The target is a SET domain-containing protein-lysine N-methyltransferase from Gammaproteobacteria.

Target sequence: MHFKVCDCAEIRDTGTAKGRGVFATRQIEQGEIIEISPVVLVQWSELPESLELVVFNWGELTKGPSESAISLGWGSMYNHDNPANVRYAANAASCSMAFSAARLIDAGEELTVNYNESHGDIHSSEDNWFQARGITPI

Starting binder, a 91-residue minibinder and the first reference: SSLSSKELAEQLSKSFGIAEDIDIEFLERYKEQAEEAVEVLEEQLEDVEEDDDIDEDDKKLIALLEWRIEMSEALVEILQAFIDAKEEEGH

Predicted complex (target, then binder):
């Protein structure tokens, strides 16, 4: 069981009302692991409203108990997109999440995830993440 | 209620305990990343708070930034403690 700190991206200004995001500092190959980071699990009833924007649905990802997951590393810093260019998967045994490139990503591209209930995949048929959380997307 | 530093430390200790082969270099890279996050997020928070016209979306962004900063600061402290413990174990 191993964690991997991201070595291929940094925080930059998006130039939009989304504020800052995570951007590739080099070319990232399709399927390359970007990070494998520990998570903090929080019961939904104990989660402050402000944090709903950056949590993952652990129960959906693990097909297990309903909890929210806060991914360390860059996990909470990724902005939402549909389709996104980064896949993620949960490992219940190690309480971690792995983030990987869904395609070739050029240096300077923003890394994005899909926070919808897509099971960590880049595309979802619904794009209701912002609407369900009361945020106006850009 | 909010997530406490004790709860964060307990969850991270379980995760790192599972991965016994994590070395000091790996822990230092995570700490550097968390320190960078604090710096960048504090700058963004200042920018948002200087705006005279703070609406409902701005309030949500401020709360998000404050939580991200608190989490990252706690992570720095916890990771430093793990690094110190591994250095004391010697070698």
């Amino acid at each position: 069981m191993h964690f991997k700190v991201c070595d291929c991206a940094e925080i930059r200004d998006t130039g939009t009302a989304k504020g800052r995001g995570v951007f590739a500092t080099r070319q990232i190959e399709q399927g390359e692991i970007i990070e494998i980071s520990p998570v903090v699990l929080v019961q939904w009833s104990e989660l402050p409203e402000s944090l709903e924007l950056v949590v993952f649905n652990w129960g959906e990802l693990t097909k297990g108990p309903s909890e929210s997951a806060i991914s360390l590393g860059w996990g909470s810093m990724y902005n939402h997109d549909n389709p996104a260019n980064v896949r993620y998967a949960a490992n219940a045994a190690s309480c971690s999440m792995a983030f990987s490139a869904a395609r070739l990503i050029d240096a300077g591209e923003e890394l994005t995830v899909n926070y919808n209930e897509s099971h960590g995949d880049i595309h979802s048929s619904e794009d209701n993440w912002f609407q369900a959380r009361g945020i106006t997307p850009i | 209620s909010s997530l406490s530093s004790k709860e964060l430390a307990e969850q991270l200790s379980k995760s790192f305990g599972i991965a016994e082969d994590i070395d000091i270099e790996f822990l230092e890279r995570y700490k550097e990343q968390a320190e960078e996050a604090v710096e960048v997020l504090e700058e963004q928070l200042e920018d948002v708070e200087e705006d005279d016209d703070i609406d409902e979306d701005d309030k949500k962004l401020i709360a998000l930034l404050e939580w991200r900063i608190e989490m990252s600061e706690a992570l720095v402290e916890i990771l430093q403690a793990f690094i110190d413990a591994k250095e004391e174990e010697g070698h």

Every structure and every effect on binding described here comes from a structure prediction model, not from a laboratory test.

What happens when three contact residues of the binder are trimmed at once, as Phe16Ser + Gln33Asn + Val40Ala? Phe16, on the second helix, rests against the target's Phe3 and Pro38. Gln33 and Val40 are both on the third helix: Gln33 lies on the target's Gly73 and Trp74, and Val40 covers its Ile11 and Arg20.

Predicted affinity decreases, and the reference stays as it is. The model does not place this variant reliably, so no new contacts can be read. All three replacements are smaller than the originals, and lost contact area may be the cause, but the three effects cannot be separated here.

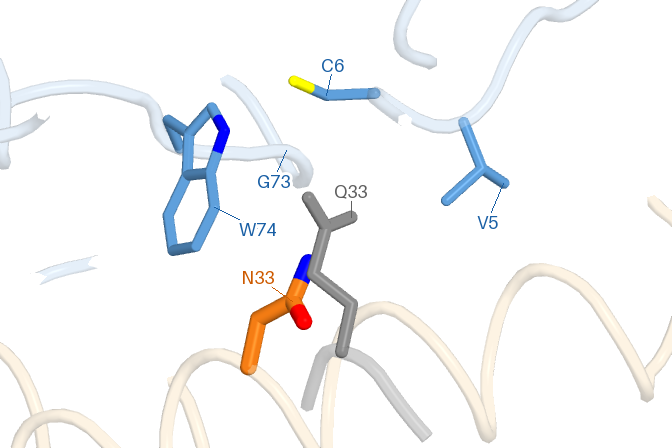
Close-up of Gln33Asn, with the binder's old side chain in gray, its new one in orange, and the target's Val5, Cys6, Gly73 and Trp74 in blue. Throughout, dashed lines are the polar contacts of just the one model drawn; the discussion ignores those that don't recur across predictions.

What does Phe16Ser do by itself? The reference still has Phe16 against the target's Phe3 and Pro38, and serine would put a small polar group in place of a large aromatic one.

This is again a predicted loss, so Phe16 stays. The variant's pose is too uncertain to show what Ser16 touches. Serine is probably too small and too polar to replace the ring's hydrophobic contact in this version of the binder.

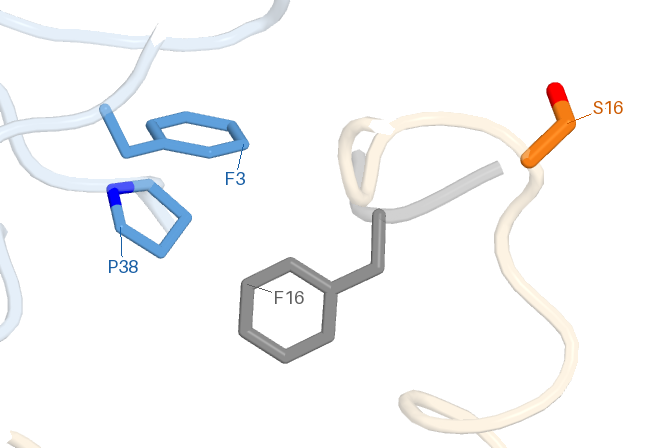
Close-up of Phe16Ser, laid onto the earlier design's pose, with the target's Phe3 and Pro38.

Can a larger aromatic residue serve in the middle of the interface? The variant is Tyr30Trp + Lys60Ser. Tyr30, on the third helix, touches the target's Phe3, Val5, Ser37 and Pro38, and hydrogen-bonds to Ser37 and to the backbone of Ile36. Lys60, at the start of the fourth helix, only grazes the target's Glu49.

Predicted affinity increases, and both edits are carried forward. Trp30 gives up the two hydrogen bonds but keeps Phe3, Val5 and Pro38 and adds Leu72, while Ser60 has no lasting contact. The broader tryptophan surface plausibly suits this greasy patch, though the pair was not tested apart.

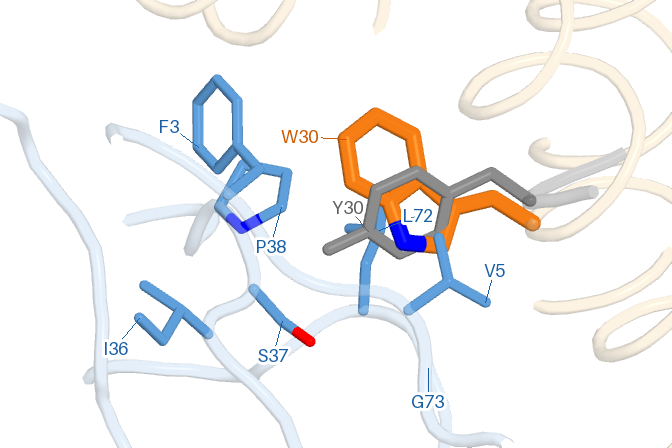
Close-up of Tyr30Trp, with the target's Phe3, Val5, Ile36, Ser37, Pro38, Leu72 and Gly73.

How does the new reference respond to Leu8Gln + Arg29Tyr? Leu8, on the first helix, sits against the target's Val40. Arg29, one residue before Trp30, lies along the target's Val5.

Predicted affinity drops sharply, and neither edit is kept. The model cannot settle on a pose, so the new contacts are unknown. Glutamine is a poor hydrophobic partner for Val40, and tyrosine removes arginine's positive charge; either could contribute.

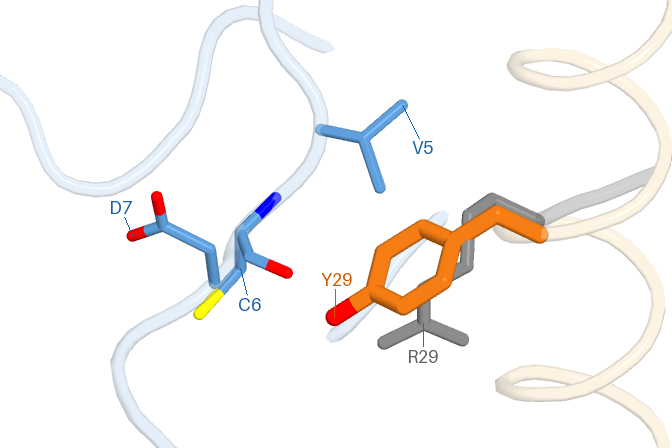
Close-up of Arg29Tyr, laid onto the earlier design's pose, with the target's Val5, Cys6 and Asp7.

And if position 29 changes alone, to the opposite charge? In Arg29Glu, a long positive side chain resting on the target's Val5 becomes a shorter negative one.

The predicted loss is again large, and Arg29 remains. Yet Glu29 still touches Val5, and the only other listed change is that the binder's Leu41 leaves the target's Arg20. These contacts do not account for so big a drop. The reversed charge may matter, but no charged partner on the target is seen to explain it.

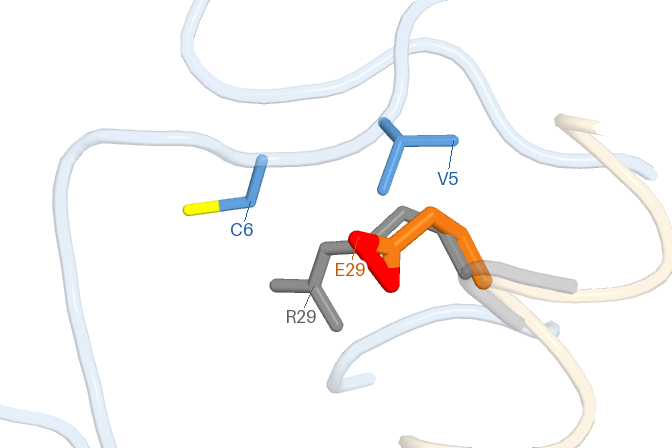
Close-up of Arg29Glu, with the target's Val5 and Cys6.

What of three edits that keep the general character of each side chain: Leu8Met + Gln33Asn + Arg68Lys? Leu8 touches the target's Val40, and Gln33 its Gly73 and Trp74. Arg68, on the fourth helix, lies against Val54 and hydrogen-bonds to the backbone of Ser76, although it also sits near the target's Arg20, which has the same charge.

Predicted affinity falls steeply, so the reference does not change. No reliable pose emerges for the variant. Shortened polar reach at 33 and the loss of arginine's wider hydrogen-bonding group at 68 are both possible causes, and the trial cannot choose between them.

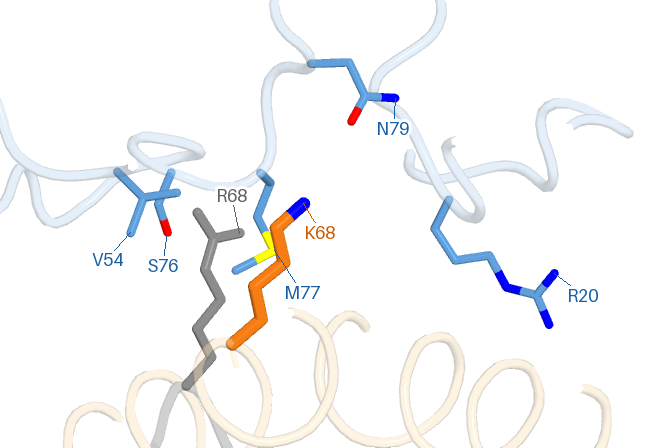
Close-up of Arg68Lys, with the target's Arg20, Val54, Ser76, Met77 and Asn79.

Does it help to put a hydrophobic residue where a charged one meets an aromatic ring? Glu36, on the third helix, leans on the target's Trp74, and the edit is Glu36Ile.

Predicted affinity is essentially unchanged, and Glu36 stays in the reference. Ile36 keeps Trp74 and adds the target's Ile11, and the binder's Arg29 gains a hydrogen bond to the backbone of Cys6, while Leu41 loses Arg20. The extra greasy contact may simply be offset elsewhere.

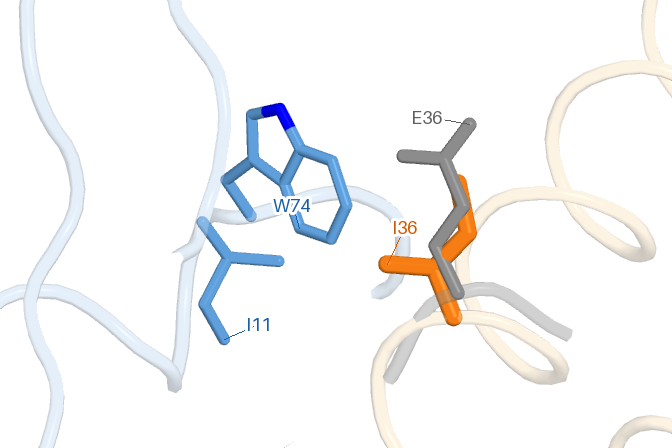
Close-up of Glu36Ile, with the target's Ile11 and Trp74.

What follows from cutting a large aromatic residue down to a methyl group? Trp67, on the fourth helix, covers the target's Pro48 and Leu51, and the edit is Trp67Ala.

Predicted affinity increases, and Ala67 joins the reference. The small residue now meets the target's Val54. Nearby, the binder's Leu3 reaches Pro48, Ser60 reaches Ile135 and Arg68 lies along Arg20, though Glu36 loses Trp74. A likely reading is that the tryptophan was too bulky here, and that its removal lets neighboring residues settle better.

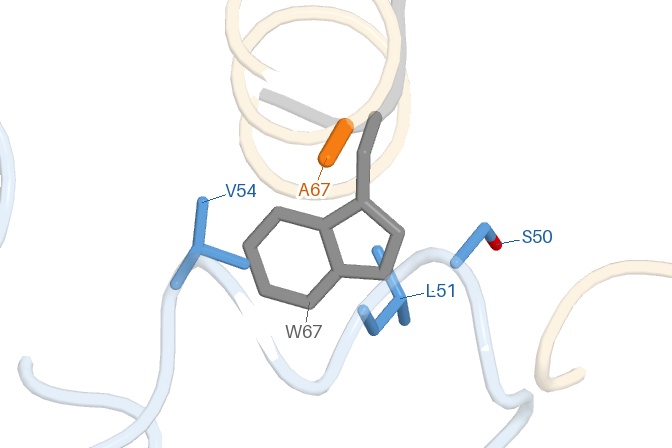
Close-up of Trp67Ala, with the old binder laid onto the new pose, and the target's Ser50, Leu51 and Val54.

Would a side chain of middling size do better at that same position? Ala67Leu replaces the methyl group touching the target's Val54 with a larger, still hydrophobic one.

This brings a predicted loss, and alanine is kept. Leu67 regains the target's Pro48 and Leu51, but Ser60 loses Ile135, Arg68 loses Arg20, and Glu70 loses its hydrogen bond to Ser50. Size again appears to be the problem, since more contact at 67 comes with less around it.

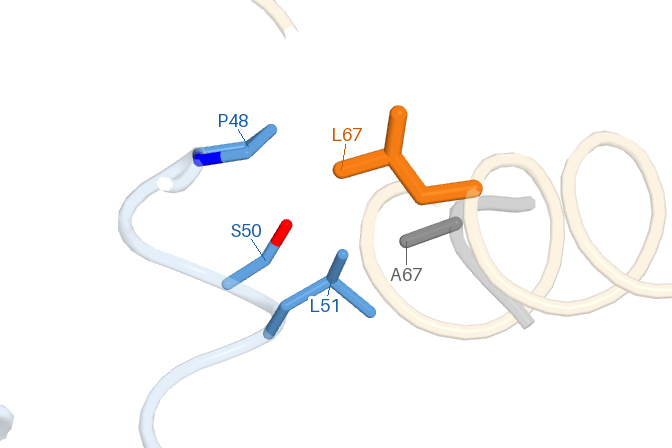
Close-up of Ala67Leu, with the old binder laid onto the new pose, and the target's Pro48, Ser50 and Leu51.

Can idle positions be put to work? Neither Glu43, on the third helix, nor Leu61, on the fourth, has a lasting contact with the target, and the variant is Glu43Val + Leu61Arg.

Predicted affinity holds level, so the reference is not replaced. Val43 merely skims the target's Asp13. Arg61 does more, hydrogen-bonding to the backbone of Thr136 and lying against Ile138. Such contacts may add little at the rim, or one edit may cancel the other.

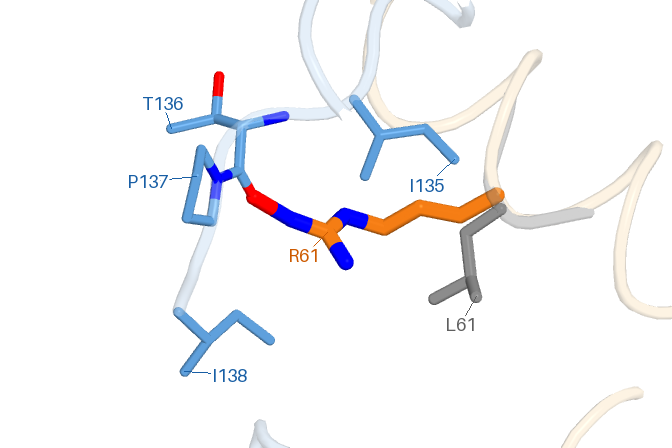
Close-up of Leu61Arg, with the target's Ile135, Thr136, Pro137 and Ile138.

What does the combination Ser15Ala + Phe16Ser + Ala34His do? Ser15, in the loop before the second helix, hydrogen-bonds to the backbone of the target's Val39. Phe16 now touches only Pro38. Ala34, on the third helix, has no lasting contact.

Predicted affinity increases, and all three edits enter the reference. Ala15 and Ser16 make no lasting contact, whereas His34 hydrogen-bonds to the backbone of Leu72 and Gly73. At the binder's start, Ser2 and Leu3 now pair backbone to backbone with Ser45 and Glu46. The polar histidine plausibly suits the exposed backbone groups, but no single edit can be credited.

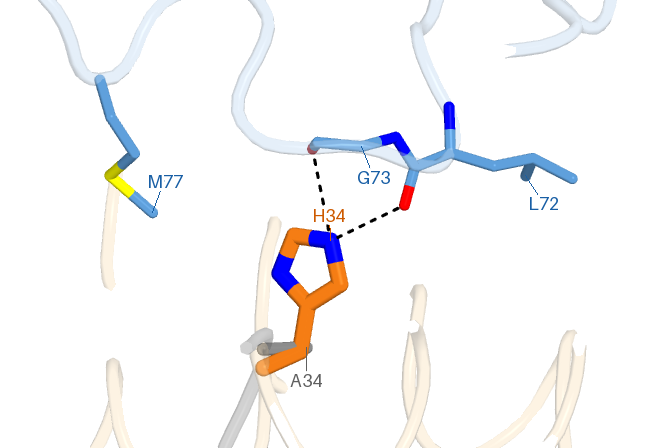
Close-up of Ala34His, with the target's Leu72, Gly73 and Met77.

Is there more to gain at the binder's first residues? Ser2 holds the target's Ser45 through a backbone-to-backbone hydrogen bond, and the edit is Ser2Asn.

The model sees no clear difference, and Ser2 stays. Asn2 keeps that bond, and its side chain adds contact with Leu47 and a hydrogen bond to that residue's backbone. Since the original link comes from the backbone, the side chain may have little influence; why the added bond brings no benefit is not evident.

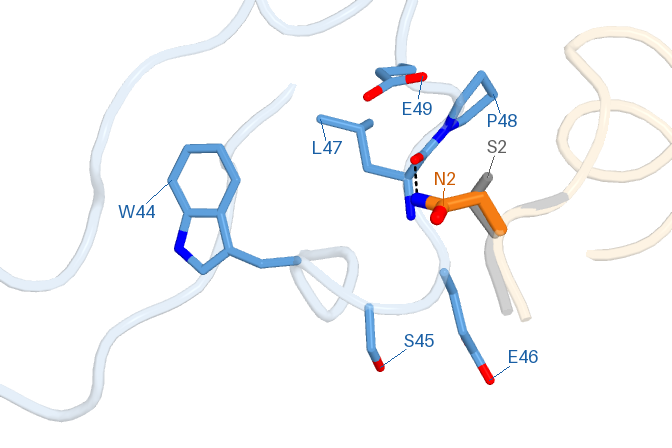
Close-up of Ser2Asn, with the target's Trp44, Ser45, Glu46, Leu47, Pro48 and Glu49.

How does the reference take Ser5Arg + Leu64Met? Ser5, on the first helix, lightly meets the target's Pro48 and Leu51, and Leu64, on the fourth, rests on Ile135.

Predicted affinity decreases, and both original residues remain. Arg5 finds no lasting contact, while Met64 spreads thinly over Leu53, Val54, Trp129 and Ile135. Ser2 also loses its backbone bond to Ser45. A long charged residue seems a poor match for the hydrophobic surface near position 5, though the methionine may share the blame.

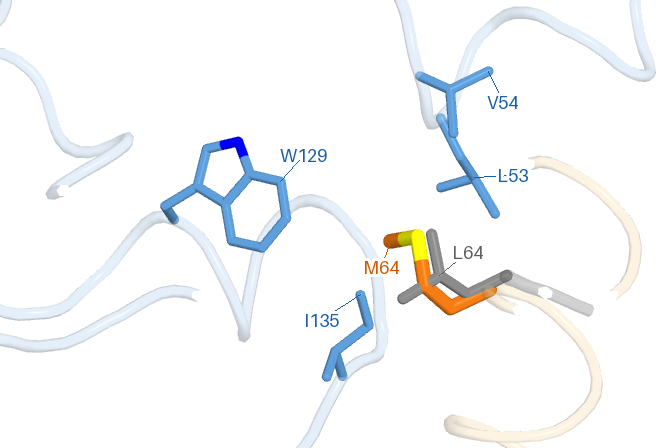
Close-up of Leu64Met, with the target's Leu53, Val54, Trp129 and Ile135.

What if three polar anchors change together, as His34Leu + Gln44Asp + Arg68Gln? His34 hydrogen-bonds to the backbone of Leu72 and Gly73. Gln44, on the third helix, bonds through its side chain to the backbone of Arg12, and through its own backbone to Asp13. Arg68 now hydrogen-bonds to Asn79 and to the backbone of Ser76, Met77 and Tyr78.

The result is a predicted loss, and nothing is carried over. Leu34 has only faint contact, Asp44 sits close to the like-charged Asp13 while bonding to the backbone of Arg20, and Gln68 keeps Ser76 and gains Arg20. Fewer polar links and a charge clash at 44 may both contribute.

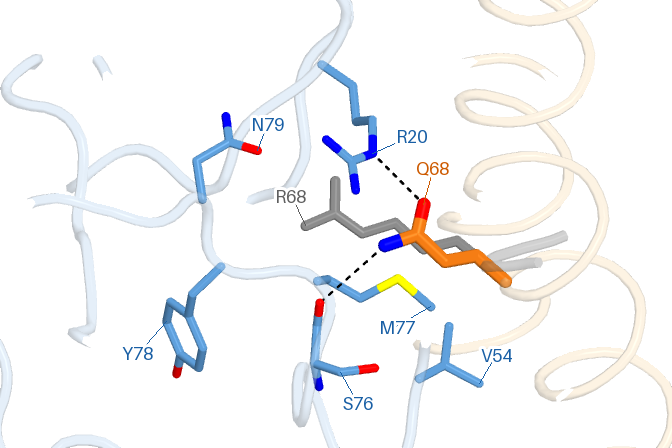
Close-up of Arg68Gln, with the target's Arg20, Val54, Ser76, Met77, Tyr78 and Asn79.

Can lysine stand in for arginine at 68 now, in the variant Leu12Met + Arg68Lys? Leu12, on the first helix, touches the target's Val42, and Arg68 has the bonds to Ser76, Met77, Tyr78 and Asn79 just described.

Predicted affinity decreases, and the reference holds. Met12 shifts to Val40, and Lys68 makes only weak contact with Val54, Ser76, Met77 and Asn79. Lysine keeps the positive charge but has fewer groups for hydrogen bonding, which could explain the loss, although Leu12Met is not ruled out.

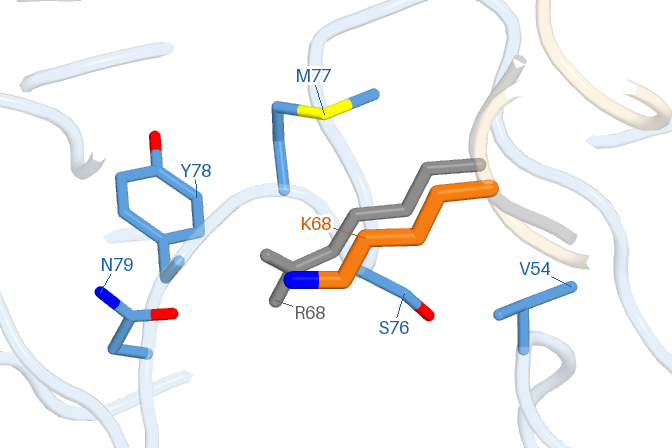
Close-up of Arg68Lys, with the target's Val54, Ser76, Met77, Tyr78 and Asn79.

What happens when the charge is reversed at position 70? Glu70, on the fourth helix, hydrogen-bonds to the target's Ser50 and lies against Leu51, and the edit is Glu70Arg.

This single edit gives a predicted loss, so Glu70 stays. Arg70 keeps Leu51 but not the bond to Ser50. The backbone bonds of Ser2 and Leu3 vanish too, even as the binder's Lys14 forms a salt bridge with Glu46. The missing bond to Ser50 is the simplest explanation.

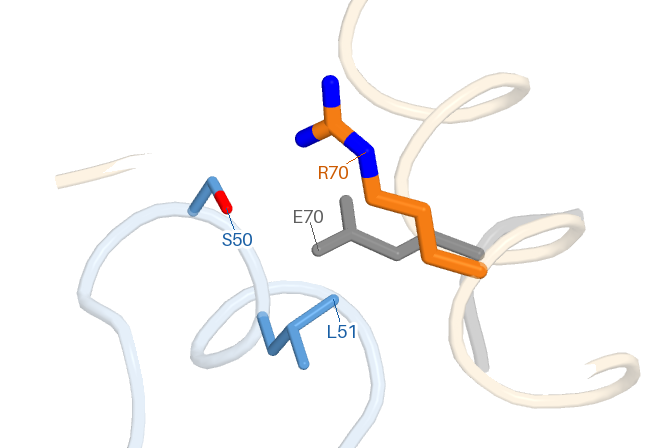
Close-up of Glu70Arg, with the target's Ser50 and Leu51.

Does a greasier set of side chains help, as in Leu3Met + Gln11Leu + Leu61Tyr? Leu3 bonds through its backbone to the target's Glu46 and rests on it. Gln11, on the first helix, hydrogen-bonds to Glu46 as well. Leu61 just reaches Arg20.

Predicted affinity decreases, and the reference is unchanged. Met3 has slight contact with Pro48 and Leu51, Leu11 moves onto Val42, and Tyr61 makes faint contact with Gly19, Arg20 and Ile135. Two links to Glu46 are gone, and hydrophobic residues cannot easily repay them, but the edits remain entangled.

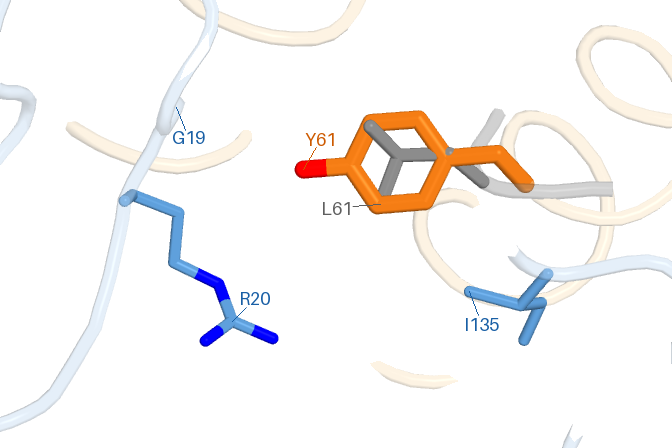
Close-up of Leu61Tyr, with the target's Gly19, Arg20 and Ile135.

Finally, how does the reference fare with Ser5Ala + Met71Gln? Ser5 lightly touches the target's Pro48 and Leu51, and Met71, on the fourth helix, fills in against Leu51, Val54 and Ile70.

Predicted affinity decreases, and neither edit is adopted. Ala5 keeps the same light contacts. Gln71 loses Leu51, though it holds Val54 and Ile70 and hydrogen-bonds to Ser76. A polar side chain probably fits this hydrophobic spot less well than methionine.

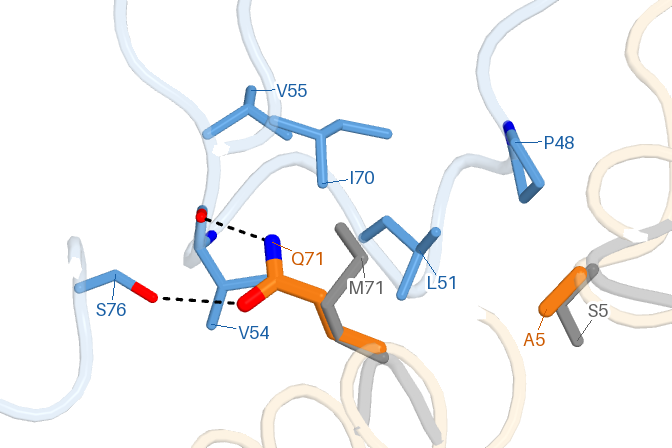
Close-up of Met71Gln and Ser5Ala, with the target's Pro48, Leu51, Val54, Val55, Ile70 and Ser76.

Which design is best overall? It is the reference left standing, with Tyr30Trp, Lys60Ser, Trp67Ala, Ser15Ala, Phe16Ser and Ala34His, and its predicted affinity is far higher than the starting binder's.

Final binder sequence: SSLSSKELAEQLSKASGIAEDIDIEFLERWKEQHEEAVEVLEEQLEDVEEDDDIDEDDKSLIALLEARIEMSEALVEILQAFIDAKEEEGH

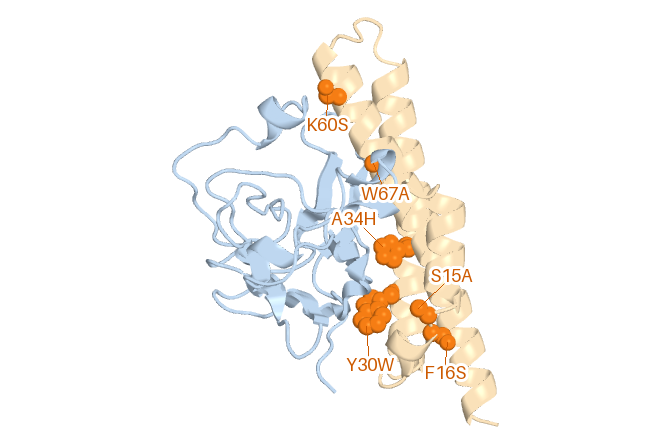
The whole final complex, with the target in pale blue, the binder in pale orange, and the side chains that differ from the start as orange spheres.

What, then, does this target want from a binder? The predictions favor a broad aromatic residue at position 30, against the target's Phe3, Val5, Pro38 and Leu72, with the caveat that tryptophan arrived together with Lys60Ser. They favor arginine at its neighbor, 29: glutamate alone costs a great deal, for reasons the contacts leave open.

On the fourth helix, position 67 calls for a small residue, since alanine is favored over both tryptophan and leucine. Close by, Glu70 suits Ser50, and reversing its charge is unfavorable. Met71 appears to belong on the hydrophobic patch of Leu51, Val54 and Ile70. Arg68 reaches the backbone from Ser76 to Tyr78 as well as Asn79; every variant with lysine or glutamine there does worse, though always alongside other edits.

Polar side chains also seem useful where the target exposes backbone: histidine at 34 for Leu72 and Gly73, and glutamine at 44 for Arg12. A negative charge at 44, near Asp13, is best avoided. Gln11 and the backbone of Leu3 both hold Glu46, and the variant that disturbs them together loses ground.

Context matters at position 16. Serine is unfavorable there in the starting binder, yet it is part of a favorable combination later, so phenylalanine is not a fixed need. Positions 2, 36, 43 and 61 offer less: the edits Ser2Asn and Glu36Ile, and the pair Glu43Val + Leu61Arg, add contacts without a clear predicted gain. The broader lesson is that a new contact counts only if the contacts around it survive.